# Substitutions at a Minibinder Interface with the CRISPR Protein Cmr5

The surface of the target covered by the binder is built mostly from helices. Nonpolar side chains lie among polar ones there, and acidic and basic groups are also within reach. The target is Cmr5, a type III-B CRISPR module-associated protein from Euryarchaeota, and the chain used may be one domain of it. The binder is a minibinder of 86 residues. No binding measurement informs this account: every structure and every effect on binding was computed.

Target sequence: MRTLEQIRAEFAYKKINEVKGKPFESEYARYVKNASAMILINGLGNTLAFYLSKSKKKDDESEEENAYSTLYKHINEWLNERCFCSGDAIEWIIETDSTKVFQVTQDVLALLNWMKKFAKATLKEDEDGR

Starting design: SLSYREQLVLILRELEASPNPAYRDLARKLIPVVRNSKKSAAEIDSAIRQGFAKIALDDDVDDLNEFDSKHIIRMFILHEQYKREQ

Here is the predicted structure of the unmutated complex.
């Protein structure tokens, strides 16, 4: 039987490898590294809403695959994997008691520990923002 | 029963047992902030959140472990309960 930490590590490893080689790889590495701090300051719901608001192209407003939409998707998939919600994470958060959302937030922070480590080890980072 | 501030101090004192020295040091620094009668509950909550977020951004500090995250989340729940009672 695998521990919950092993399950988190496996998920994180798989998701980071999905990002490797993508055009937004460097941005994703930067955003996932900062995700825990953003969640601690603003909460899980506000953080996810921010990622969603940044996931569209400004010029045509269509959704497309970018660093923010991918990070939102990965966290949403984890919440689905953990059976906290079955669909869209933002909709679930809006309808869910805040004490439960805080407990789920602890689980997400534990996942992000692994995602940050694998991103640092695997993804190219553009530290000069170029 | 204990007040919001008294309960926060107890949680921060437990956090002084953290295996991570950065969280131990922050807990010690936050206790006088929590006890400062000139700080509102909102200002206290902001100081707590910003303090832990700053450590979470530091690449040289060990990851937020289950012990530390549990205590941080307890403080967030406590603040939410306090707001509901106002």
């Amino acid at each position: 039987m695998r521990t919950l930490e092993q399950i988190r590590a496996e998920f994180a490893y798989k998701k980071i490898n999905e990002v490797k080689g993508k055009p937004f790889e460097s941005e994703y590495a930067r955003y996932v590294k900062n995700a825990s701090a953003m969640i601690l300051i603003n909460g899980l719901g506000n953080t996810l809403a921010f990622y969603l608001s940044k996931s569209k192209k400004k010029d045509d407003e269509s959704e497309e695959e970018n660093a923010y939409s991918t990070l939102y998707k990965h966290i949403n998939e984890w919440l689905n994997e953990r059976c906290f919600c079955s669909g869209d994470a933002i909709e679930w958060i809006i309808e869910t008691d805040s004490t439960k959302v805080f407990q789920v937030t602890q689980d997400v922070l534990a996942l992000l520990n692994w995602m940050k480590k694998f991103a640092k080890a695997t993804l190219k980072e553009d530290e000069d923002g170029r | 029963s204990l007040s919001y501030r008294e309960q926060l101090v107890l949680i921060l004192r437990e956090l002084e047992a953290s295996p991570n020295p950065a969280y131990r040091d922050l807990a010690r620094k936050l206790i006088p902030v929590v006890r400062n009668s000139k700080k509102s509950a909102a200002e206290i909550d902001s100081a707590i959140r910003q303090g832990f977020a700053k450590i979470a951004l530091d690449d040289d500090v060990d990851d937020l472990n289950e012990f530390d995250s549990k205590h941080i989340i307890r403080m967030f729940i406590l603040h939410e309960q306090y707001k509901r009672e106002q």

In the starting complex, two binder helices and the loop between them made the contacts. On helix 3, Arg49 hydrogen-bonded to the backbone of target Leu40 and packed against target Ile41. Ala53, Ala56 and Leu57 followed, all meeting target Ala37. In the loop, Asp63 formed a salt bridge with target Lys117, and Leu64 packed on target Leu109. On helix 4, Ser69 hydrogen-bonded to target Gln106, while Ile73, Phe76, Ile77 and Glu80 gathered around target Phe102. Arg84 paired with target Asp97 and hydrogen-bonded to target Ser98.

Each variant below is compared with the parent sequence, meaning the best design up to that point. The starting design was the first parent.

## 1. R49Y, A53E, I77P

This variant combined two substitutions on helix 3, R49Y and A53E, with one on helix 4, I77P. Its predicted affinity fell sharply, and the parent sequence was kept. In the parent, Arg49 held the backbone of target Leu40, Ala53 packed on target Ala37 and Ile41, and Ile77 lay against target Phe102. The variant yielded no dependable pose, so its new contacts cannot be read. Proline commonly disrupts helices, and glutamate brought charge to a nonpolar contact; either may have contributed, but the three effects cannot be separated.

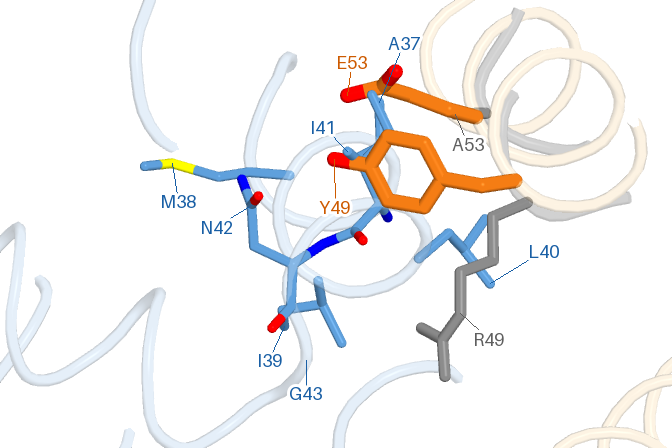
R49Y and A53E laid onto the earlier design's pose, with the old side chains gray, the new ones orange and target residues including Ala37, Leu40 and Ile41 blue. The close-ups each come from a single predicted structure, whose polar contacts are dashed; the text goes by what most predictions agree on, which may be fewer bonds.

## 2. A53V

The substitution A53V enlarged a small nonpolar side chain in the middle of helix 3. It was predicted to diminish binding by a large margin, leaving the parent sequence unchanged. Ala53 had packed on target Ala37 and Ile41; Val53 touched both and added target Leu40. Elsewhere, the backbone of Glu66 gained a hydrogen bond to target Gln106 and Ile72 reached target Leu40, while Ala56 lost its packing on target Ala37. The added contacts did not translate into stronger predicted binding. Valine's extra bulk may have been poorly tolerated at this position, an inference consistent with the displaced Ala56 contact.

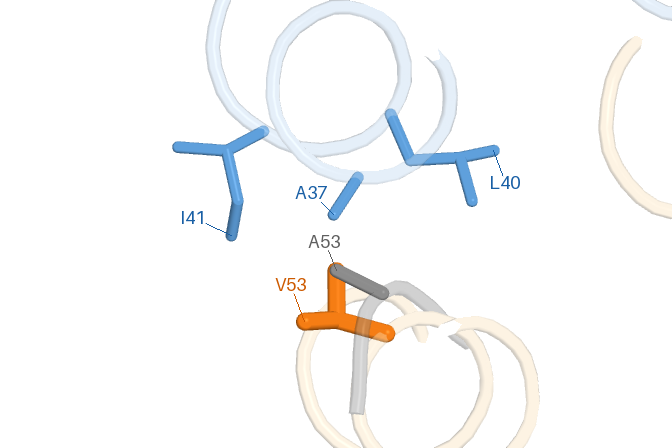
A53V beside target residues Ala37, Leu40 and Ile41.

## 3. R49I

Here a single substitution, R49I, replaced a long, charged side chain on helix 3 with a shorter nonpolar one. Predicted affinity dropped heavily, so Arg49 stayed in the parent sequence. Arg49 had combined a hydrogen bond to the backbone of target Leu40 with packing on target Ile41. No trustworthy placement was obtained for Ile49. An isoleucine side chain can pack on a nonpolar neighbor but cannot form a hydrogen bond, which probably accounts for part of the predicted loss.

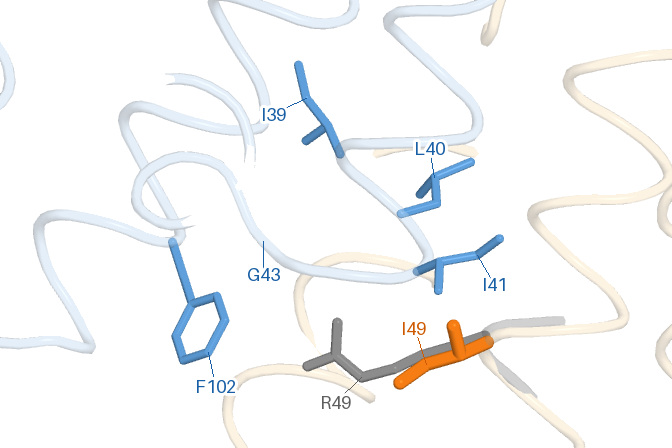
R49I laid onto the earlier design's pose, near target residues Leu40, Ile41 and Phe102.

## 4. I73S

On helix 4, I73S exchanged a branched nonpolar side chain for a small polar one. The variant was predicted to bind far more weakly, and it was not carried forward. Ile73 had packed on target Phe102, Thr105 and Gln106, a central patch of the helix 4 contact. The prediction did not converge on a clear pose for Ser73. Serine is both smaller and more polar than isoleucine, so it likely offered too little nonpolar surface to target Phe102.

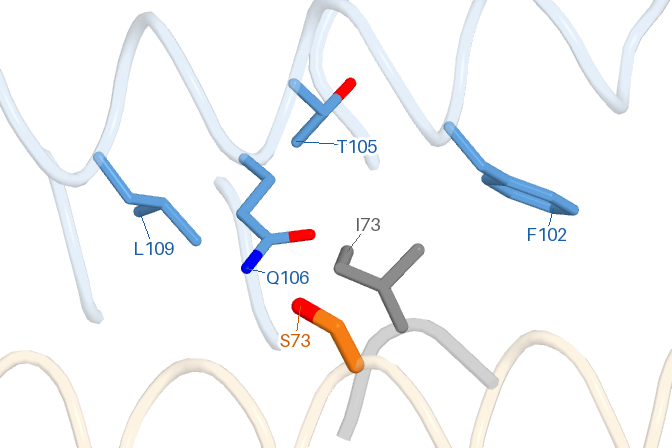
I73S beside target residues Phe102, Thr105, Gln106 and Leu109.

## 5. R49Q, A56Q, L64Q

Three glutamines were introduced together: R49Q and A56Q on helix 3, and L64Q in the loop. A large fall in predicted affinity followed, and the parent sequence remained in place. Before the change, Arg49 bonded to the backbone of target Leu40, Ala56 packed on target Ala37, and Leu64 packed on target Leu109 while its backbone hydrogen-bonded to target Asn113. The glutamines' contacts could not be established with confidence. Placing polar side chains where Ala56 and Leu64 had made nonpolar contacts may have hurt, but the variant does not show which substitution mattered most.

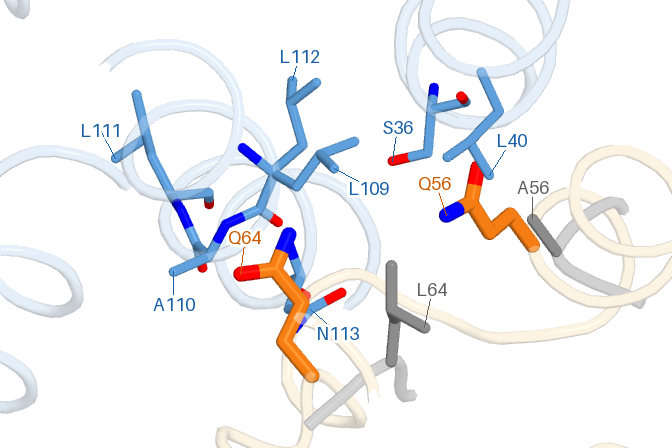
A56Q and L64Q laid onto the earlier design's pose, near target residues Ser36, Leu40, Leu109 and Asn113.

## 6. S69I

Near the start of helix 4, S69I replaced a small polar residue with a larger nonpolar one. The substitution was predicted to boost binding, a plain improvement, and S69I entered the parent sequence. Ser69 had made a hydrogen bond to target Gln106. Ile69 gave that up but packed on target Gln106, Leu109 and Ala110. Asp63 also gained a salt bridge with target Lys116, whereas Leu64 lost its packing on target Leu109. The likeliest reason for the predicted gain is the nonpolar surface that isoleucine offered to Leu109 and Ala110.

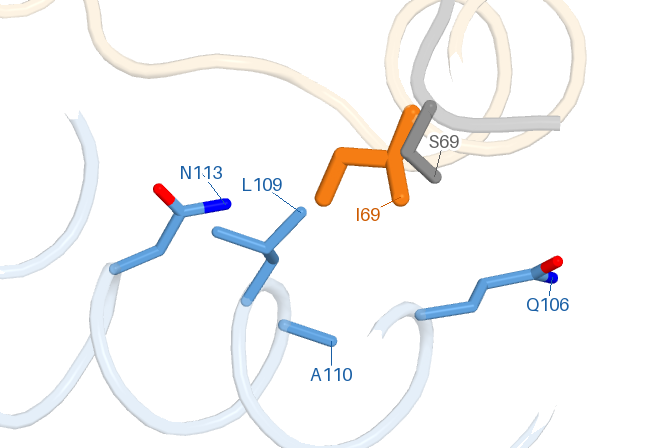
S69I beside target residues Gln106, Leu109, Ala110 and Asn113.

## 7. I73F

The next substitution, I73F, put a larger aromatic side chain at the center of helix 4. Predicted affinity fell plainly, though not drastically, and Ile73 was retained. Phe73 kept the packing on target Phe102, Thr105 and Gln106 and added target Leu109. In exchange, Ile77 lost its contact with target Thr99. The larger ring may have fitted less well than isoleucine, disturbing the neighboring contact even as it made one of its own.

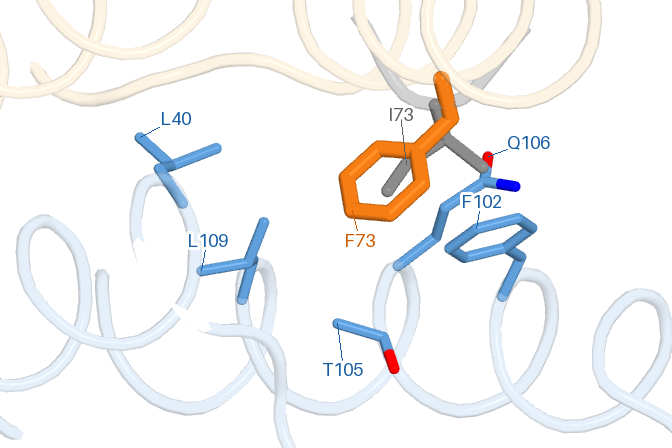
I73F beside target residues Leu40, Phe102, Thr105, Gln106 and Leu109.

## 8. L64I

In the loop, L64I swapped one nonpolar side chain for another of the same size but different branching. Predicted binding was essentially unchanged, so the parent sequence was not replaced. The backbone hydrogen bond from residue 64 to target Asn113 was present before and after. Arg49 no longer packed on target Ile41, and Asp63 lost its salt bridge with target Lys116. The preserved backbone bond and similar side chains fit a neutral result, although the lost contacts might have suggested some penalty.

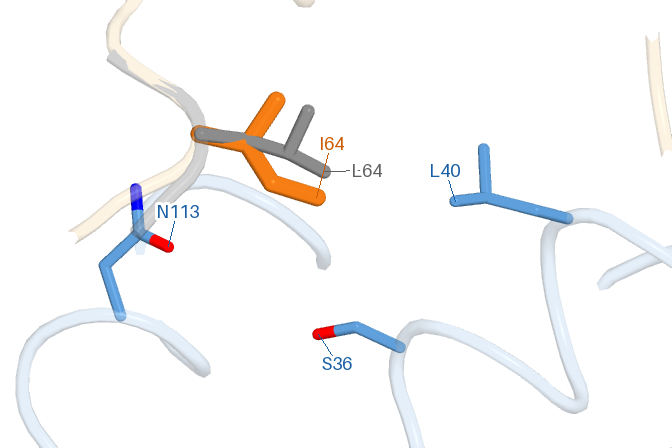
L64I beside target residues Ser36, Leu40 and Asn113.

## 9. A53G, D63G, L64I

This variant joined A53G on helix 3 to D63G and L64I in the loop. Together they were predicted to improve binding plainly, and all three were carried forward alongside S69I. Ala53 had packed on target Ala37 and Ile41; Gly53 made only faint contact there. Asp63 had packed on target Asn113 and bridged to target Lys116 and Lys117, interactions that Gly63 could not reproduce. Ile64 kept the backbone hydrogen bond to target Asn113. Glu66 gained a salt bridge with target Arg8, while Arg49 lost packing on target Leu40 and Ile69 lost its contact with target Ala110. The new charge pair may have helped, but the contacts as a whole do not explain the predicted gain. L64I alone had been neutral in the previous parent, and the shares of A53G and D63G remain unresolved.

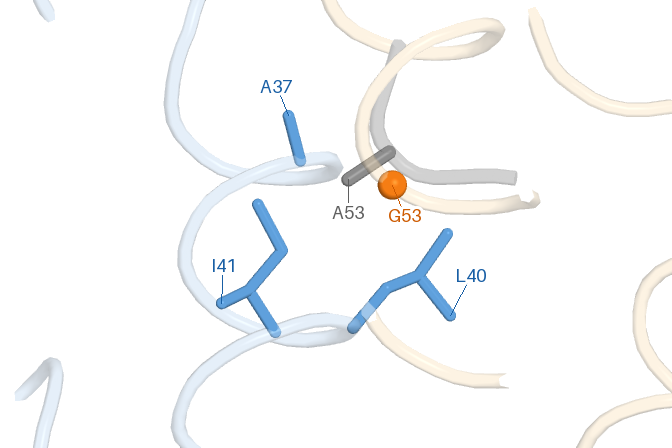
A53G beside target residues Ala37, Leu40 and Ile41.

## 10. F76N

F76N replaced an aromatic residue on helix 4 with a smaller polar one. The result was a plain drop in predicted affinity, and Phe76 stayed. Phe76 had packed on both target Leu40 and target Phe102; Asn76 kept only the contact with Phe102. Losing a large nonpolar ring between two nonpolar target residues is a reasonable explanation for the weaker prediction.

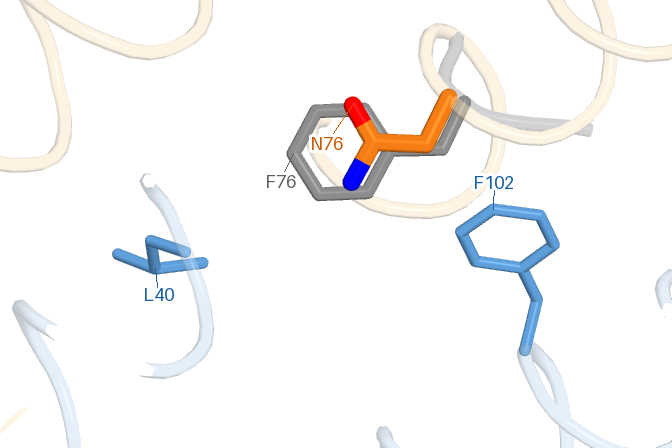
F76N beside target residues Leu40 and Phe102.

## 11. V61L, I64L, E80K

Two loop substitutions, V61L and I64L, were combined with E80K on helix 4. The variant was predicted to bind much more weakly, and none of its changes was retained. Val61 had packed on target Lys33 and Lys120, but Leu61 held no stable contact with the target. Leu64 kept the backbone bond to target Asn113 and packed on target Leu40 and Leu109. Lys80 still lay against target Phe102 but lost the hydrogen bond that Glu80 had made to target Ser98. Glu66 also lost its salt bridge with target Arg8, along with its unfavorable closeness to target Glu5. Reduced polar pairing may have contributed, but this combination cannot assign blame to any one substitution.

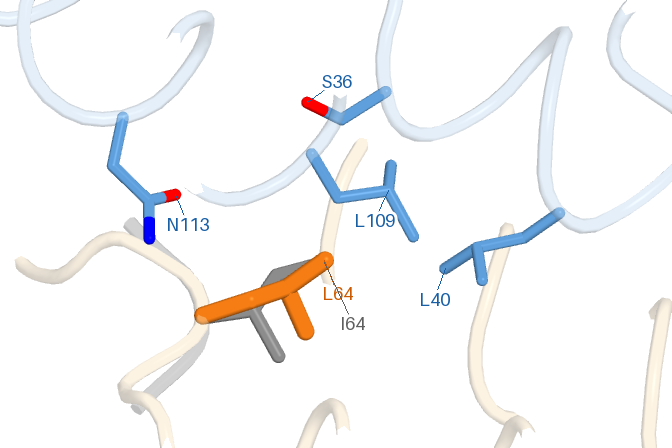
I64L beside target residues Ser36, Leu40, Leu109 and Asn113.

## 12. I69R

At position 69 on helix 4, I69R introduced a long, positively charged side chain. Predicted affinity collapsed relative to the parent sequence, which kept Ile69. That isoleucine had packed on target Gln106 and Leu109. The variant's pose was too uncertain to show where Arg69 went. Putting a charge where a nonpolar side chain had met Leu109 probably carried a cost.

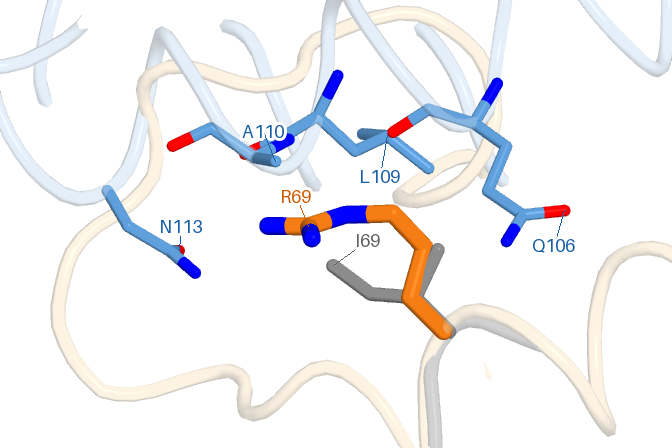
I69R laid onto the earlier design's pose, near target residues Gln106, Leu109, Ala110 and Asn113.

## 13. R49P, A56L, I64L

This variant carried R49P and A56L on helix 3 and I64L in the loop. It was predicted to diminish binding severely, and the parent sequence stood. Arg49 had packed on target Ile41, Ala56 on target Ala37, and the backbone of Ile64 had hydrogen-bonded to target Asn113. None of the replacements could be placed reliably. Proline within a helix is a plausible source of trouble, but the larger side chain at 56 and the change at 64 were present too, so the cause stays open.

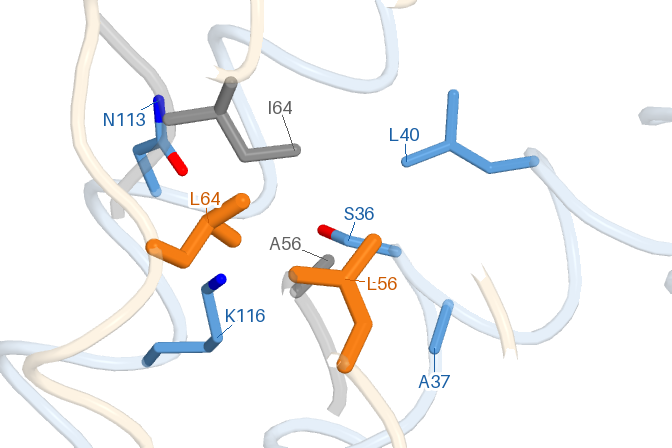
A56L and I64L near target residues Ser36, Ala37, Leu40, Asn113 and Lys116.

## 14. A56V

A56V made a modest increase in nonpolar bulk on helix 3. Predicted affinity held steady, and Ala56 remained in the parent sequence. Ala56 had packed only on target Ala37, whereas Val56 also reached target Ser36 and Leu40. Other contacts appeared: Arg49 with target Phe102, a salt bridge from Asp60 to target Lys33, and a hydrogen bond from Arg84 to target Thr99. Why these additions brought no predicted benefit is not evident from the contacts.

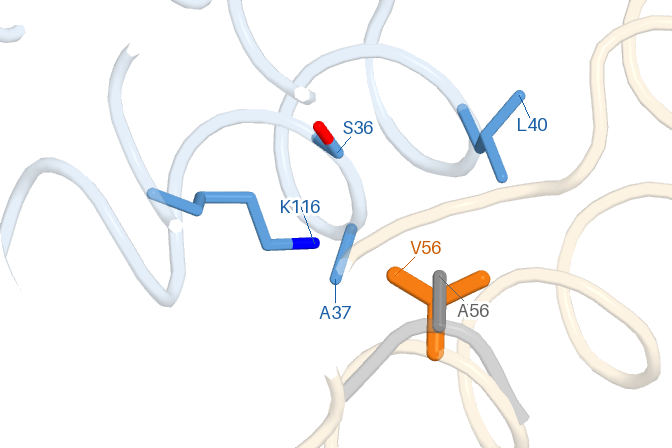
A56V beside target residues Ser36, Ala37, Leu40 and Lys116.

## 15. Q50N, F52Y, L57M

Three substitutions fell together on helix 3: Q50N, F52Y and L57M. The combination was predicted to weaken binding greatly and was set aside. Gln50 and Phe52 had made only marginal contact, with target Ile41 and Leu40 respectively, while Leu57 had packed on target Asn34 and Ala37. No well-defined pose emerged for the variant. Each replacement was chemically fairly mild, so the contacts give no clear reason for so large a predicted loss, nor do they single out a substitution.

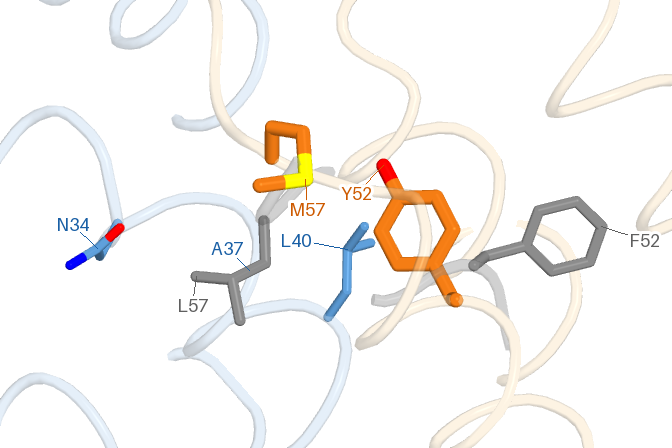
L57M and F52Y laid onto the earlier design's pose, near target residues Asn34, Ala37 and Leu40.

## 16. I72K

On helix 4, I72K replaced a nonpolar side chain with a charged one. Predicted affinity fell by a wide margin, and Ile72 was kept. Its only recorded contact was a slight one with target Leu40, and the position of Lys72 could not be determined with confidence. A positive charge is a poor match for a nonpolar leucine, but so faint a contact does not account for the size of the predicted drop.

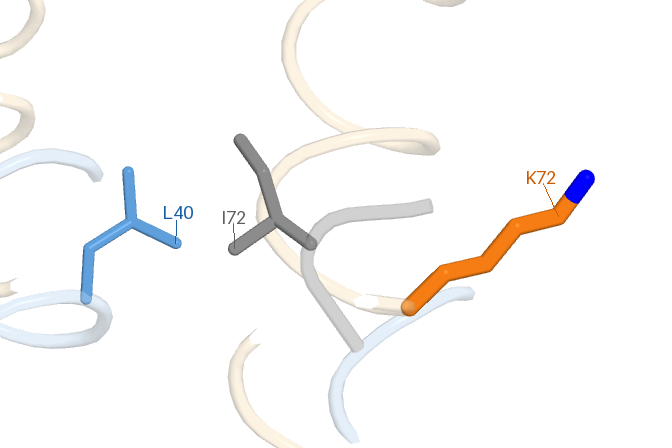
I72K laid onto the earlier design's pose, near target residue Leu40.

## 17. Q50F

Q50F introduced a large aromatic side chain on helix 3. This too was predicted to impair binding strongly, so the parent sequence was unchanged. Gln50 had only grazed target Ile41, and Phe50 found no lasting contact with the target at all. The added ring therefore gained nothing visible at the interface; its bulk may have been disruptive, though the contacts do not establish how.

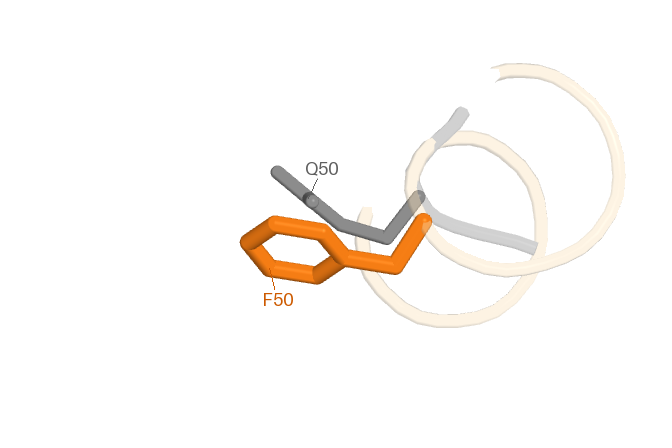
Q50F with the old binder laid onto the new pose, where no target residue lies close enough to be drawn.

## 18. I64L

I64L was tested alone, returning the loop residue to the leucine of the starting design while the other accepted substitutions stayed. Predicted affinity fell steeply, and Ile64 was retained. The backbone hydrogen bond to target Asn113 survived, and Leu64 regained packing on target Leu109. Asp59 gained a salt bridge with target Lys33 and a backbone hydrogen bond to target Lys120, while Ile77 lost target Thr99. These contacts do not explain so large a predicted loss. The result does show that I64L could have accounted for much of the decline in the two earlier combinations that contained it.

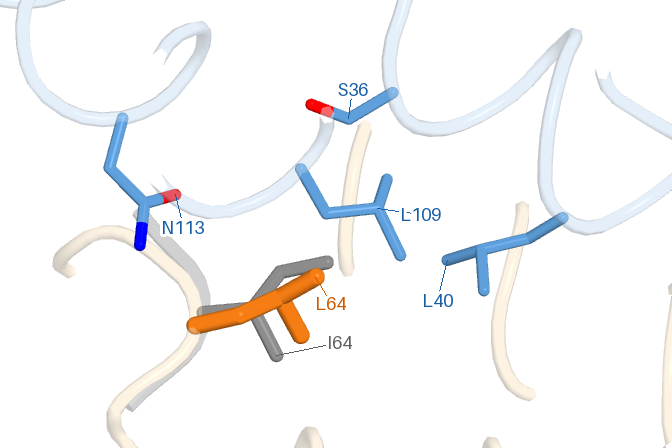
I64L beside target residues Ser36, Leu40, Leu109 and Asn113.

## 19. I73A

I73A shortened the central nonpolar side chain of helix 4. It was predicted to reduce binding markedly, and the parent sequence again kept Ile73. Ala73 packed only on target Gln106, losing target Phe102 and Thr105, and Ile77 lost its contact with target Thr99. Alanine is nonpolar but small, so the likely problem was insufficient side chain to cover this patch.

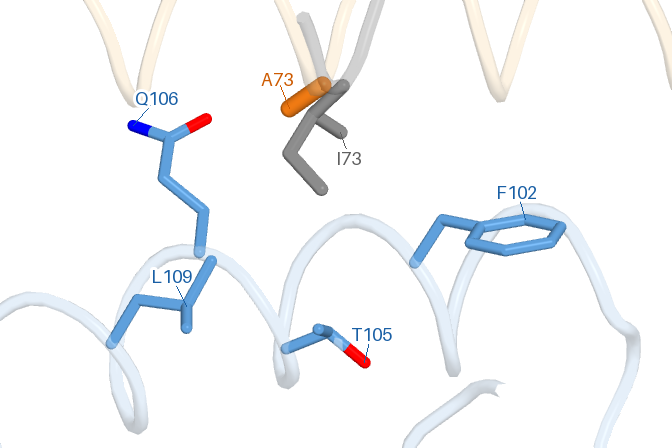
I73A beside target residues Phe102, Thr105, Gln106 and Leu109.

## Final design and what the target wants

The best design overall was the parent sequence carrying A53G, D63G, L64I and S69I. Its predicted affinity was far higher than that of the starting design.

Final design: SLSYREQLVLILRELEASPNPAYRDLARKLIPVVRNSKKSAAEIDSAIRQGFGKIALDDDVDGINEFDIKHIIRMFILHEQYKREQ

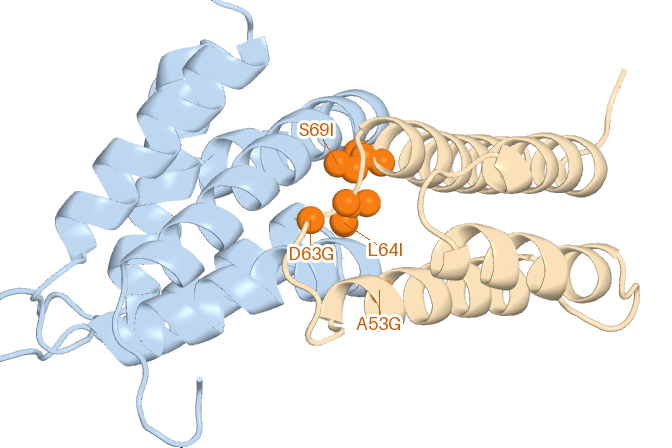
The whole final complex, with the target pale blue, the binder pale orange and the side chains that differ from the start shown as orange spheres.

The predictions favored a nonpolar helix 4 face against target Phe102, Gln106 and Leu109. Position 73 needed a mid-sized, branched nonpolar side chain: serine and alanine were predicted to be far worse, and phenylalanine plainly worse. Position 76 favored an aromatic ring over asparagine. At position 69, isoleucine was preferred to serine, and arginine was strongly disfavored. Position 72 also disfavored lysine, despite its slight contact.

On helix 3, Arg49 was best left alone. Isoleucine failed there by itself in the predictions, while tyrosine, glutamine and proline appeared only in unsuccessful combinations. Position 53 disfavored the bulk of valine and accepted glycine, though glycine's own contribution was never isolated. Position 56 tolerated valine without predicted gain. Phenylalanine at position 50 was best avoided.

In the loop, isoleucine at position 64 was neutral in one parent and strongly preferred over leucine in a later one, so its value appears to depend on context. Glycine at position 63 came only within a favorable combination. Glu80 and Arg84 supplied polar contacts with target Ser98 and Asp97 in the final model, but Arg84 was never varied and E80K was never tested alone.

Overall, the predictions favor fitted nonpolar side chains on helix 4, Arg49 retained on helix 3, and little bulk at position 53. They also caution that extra contacts do not guarantee stronger predicted binding.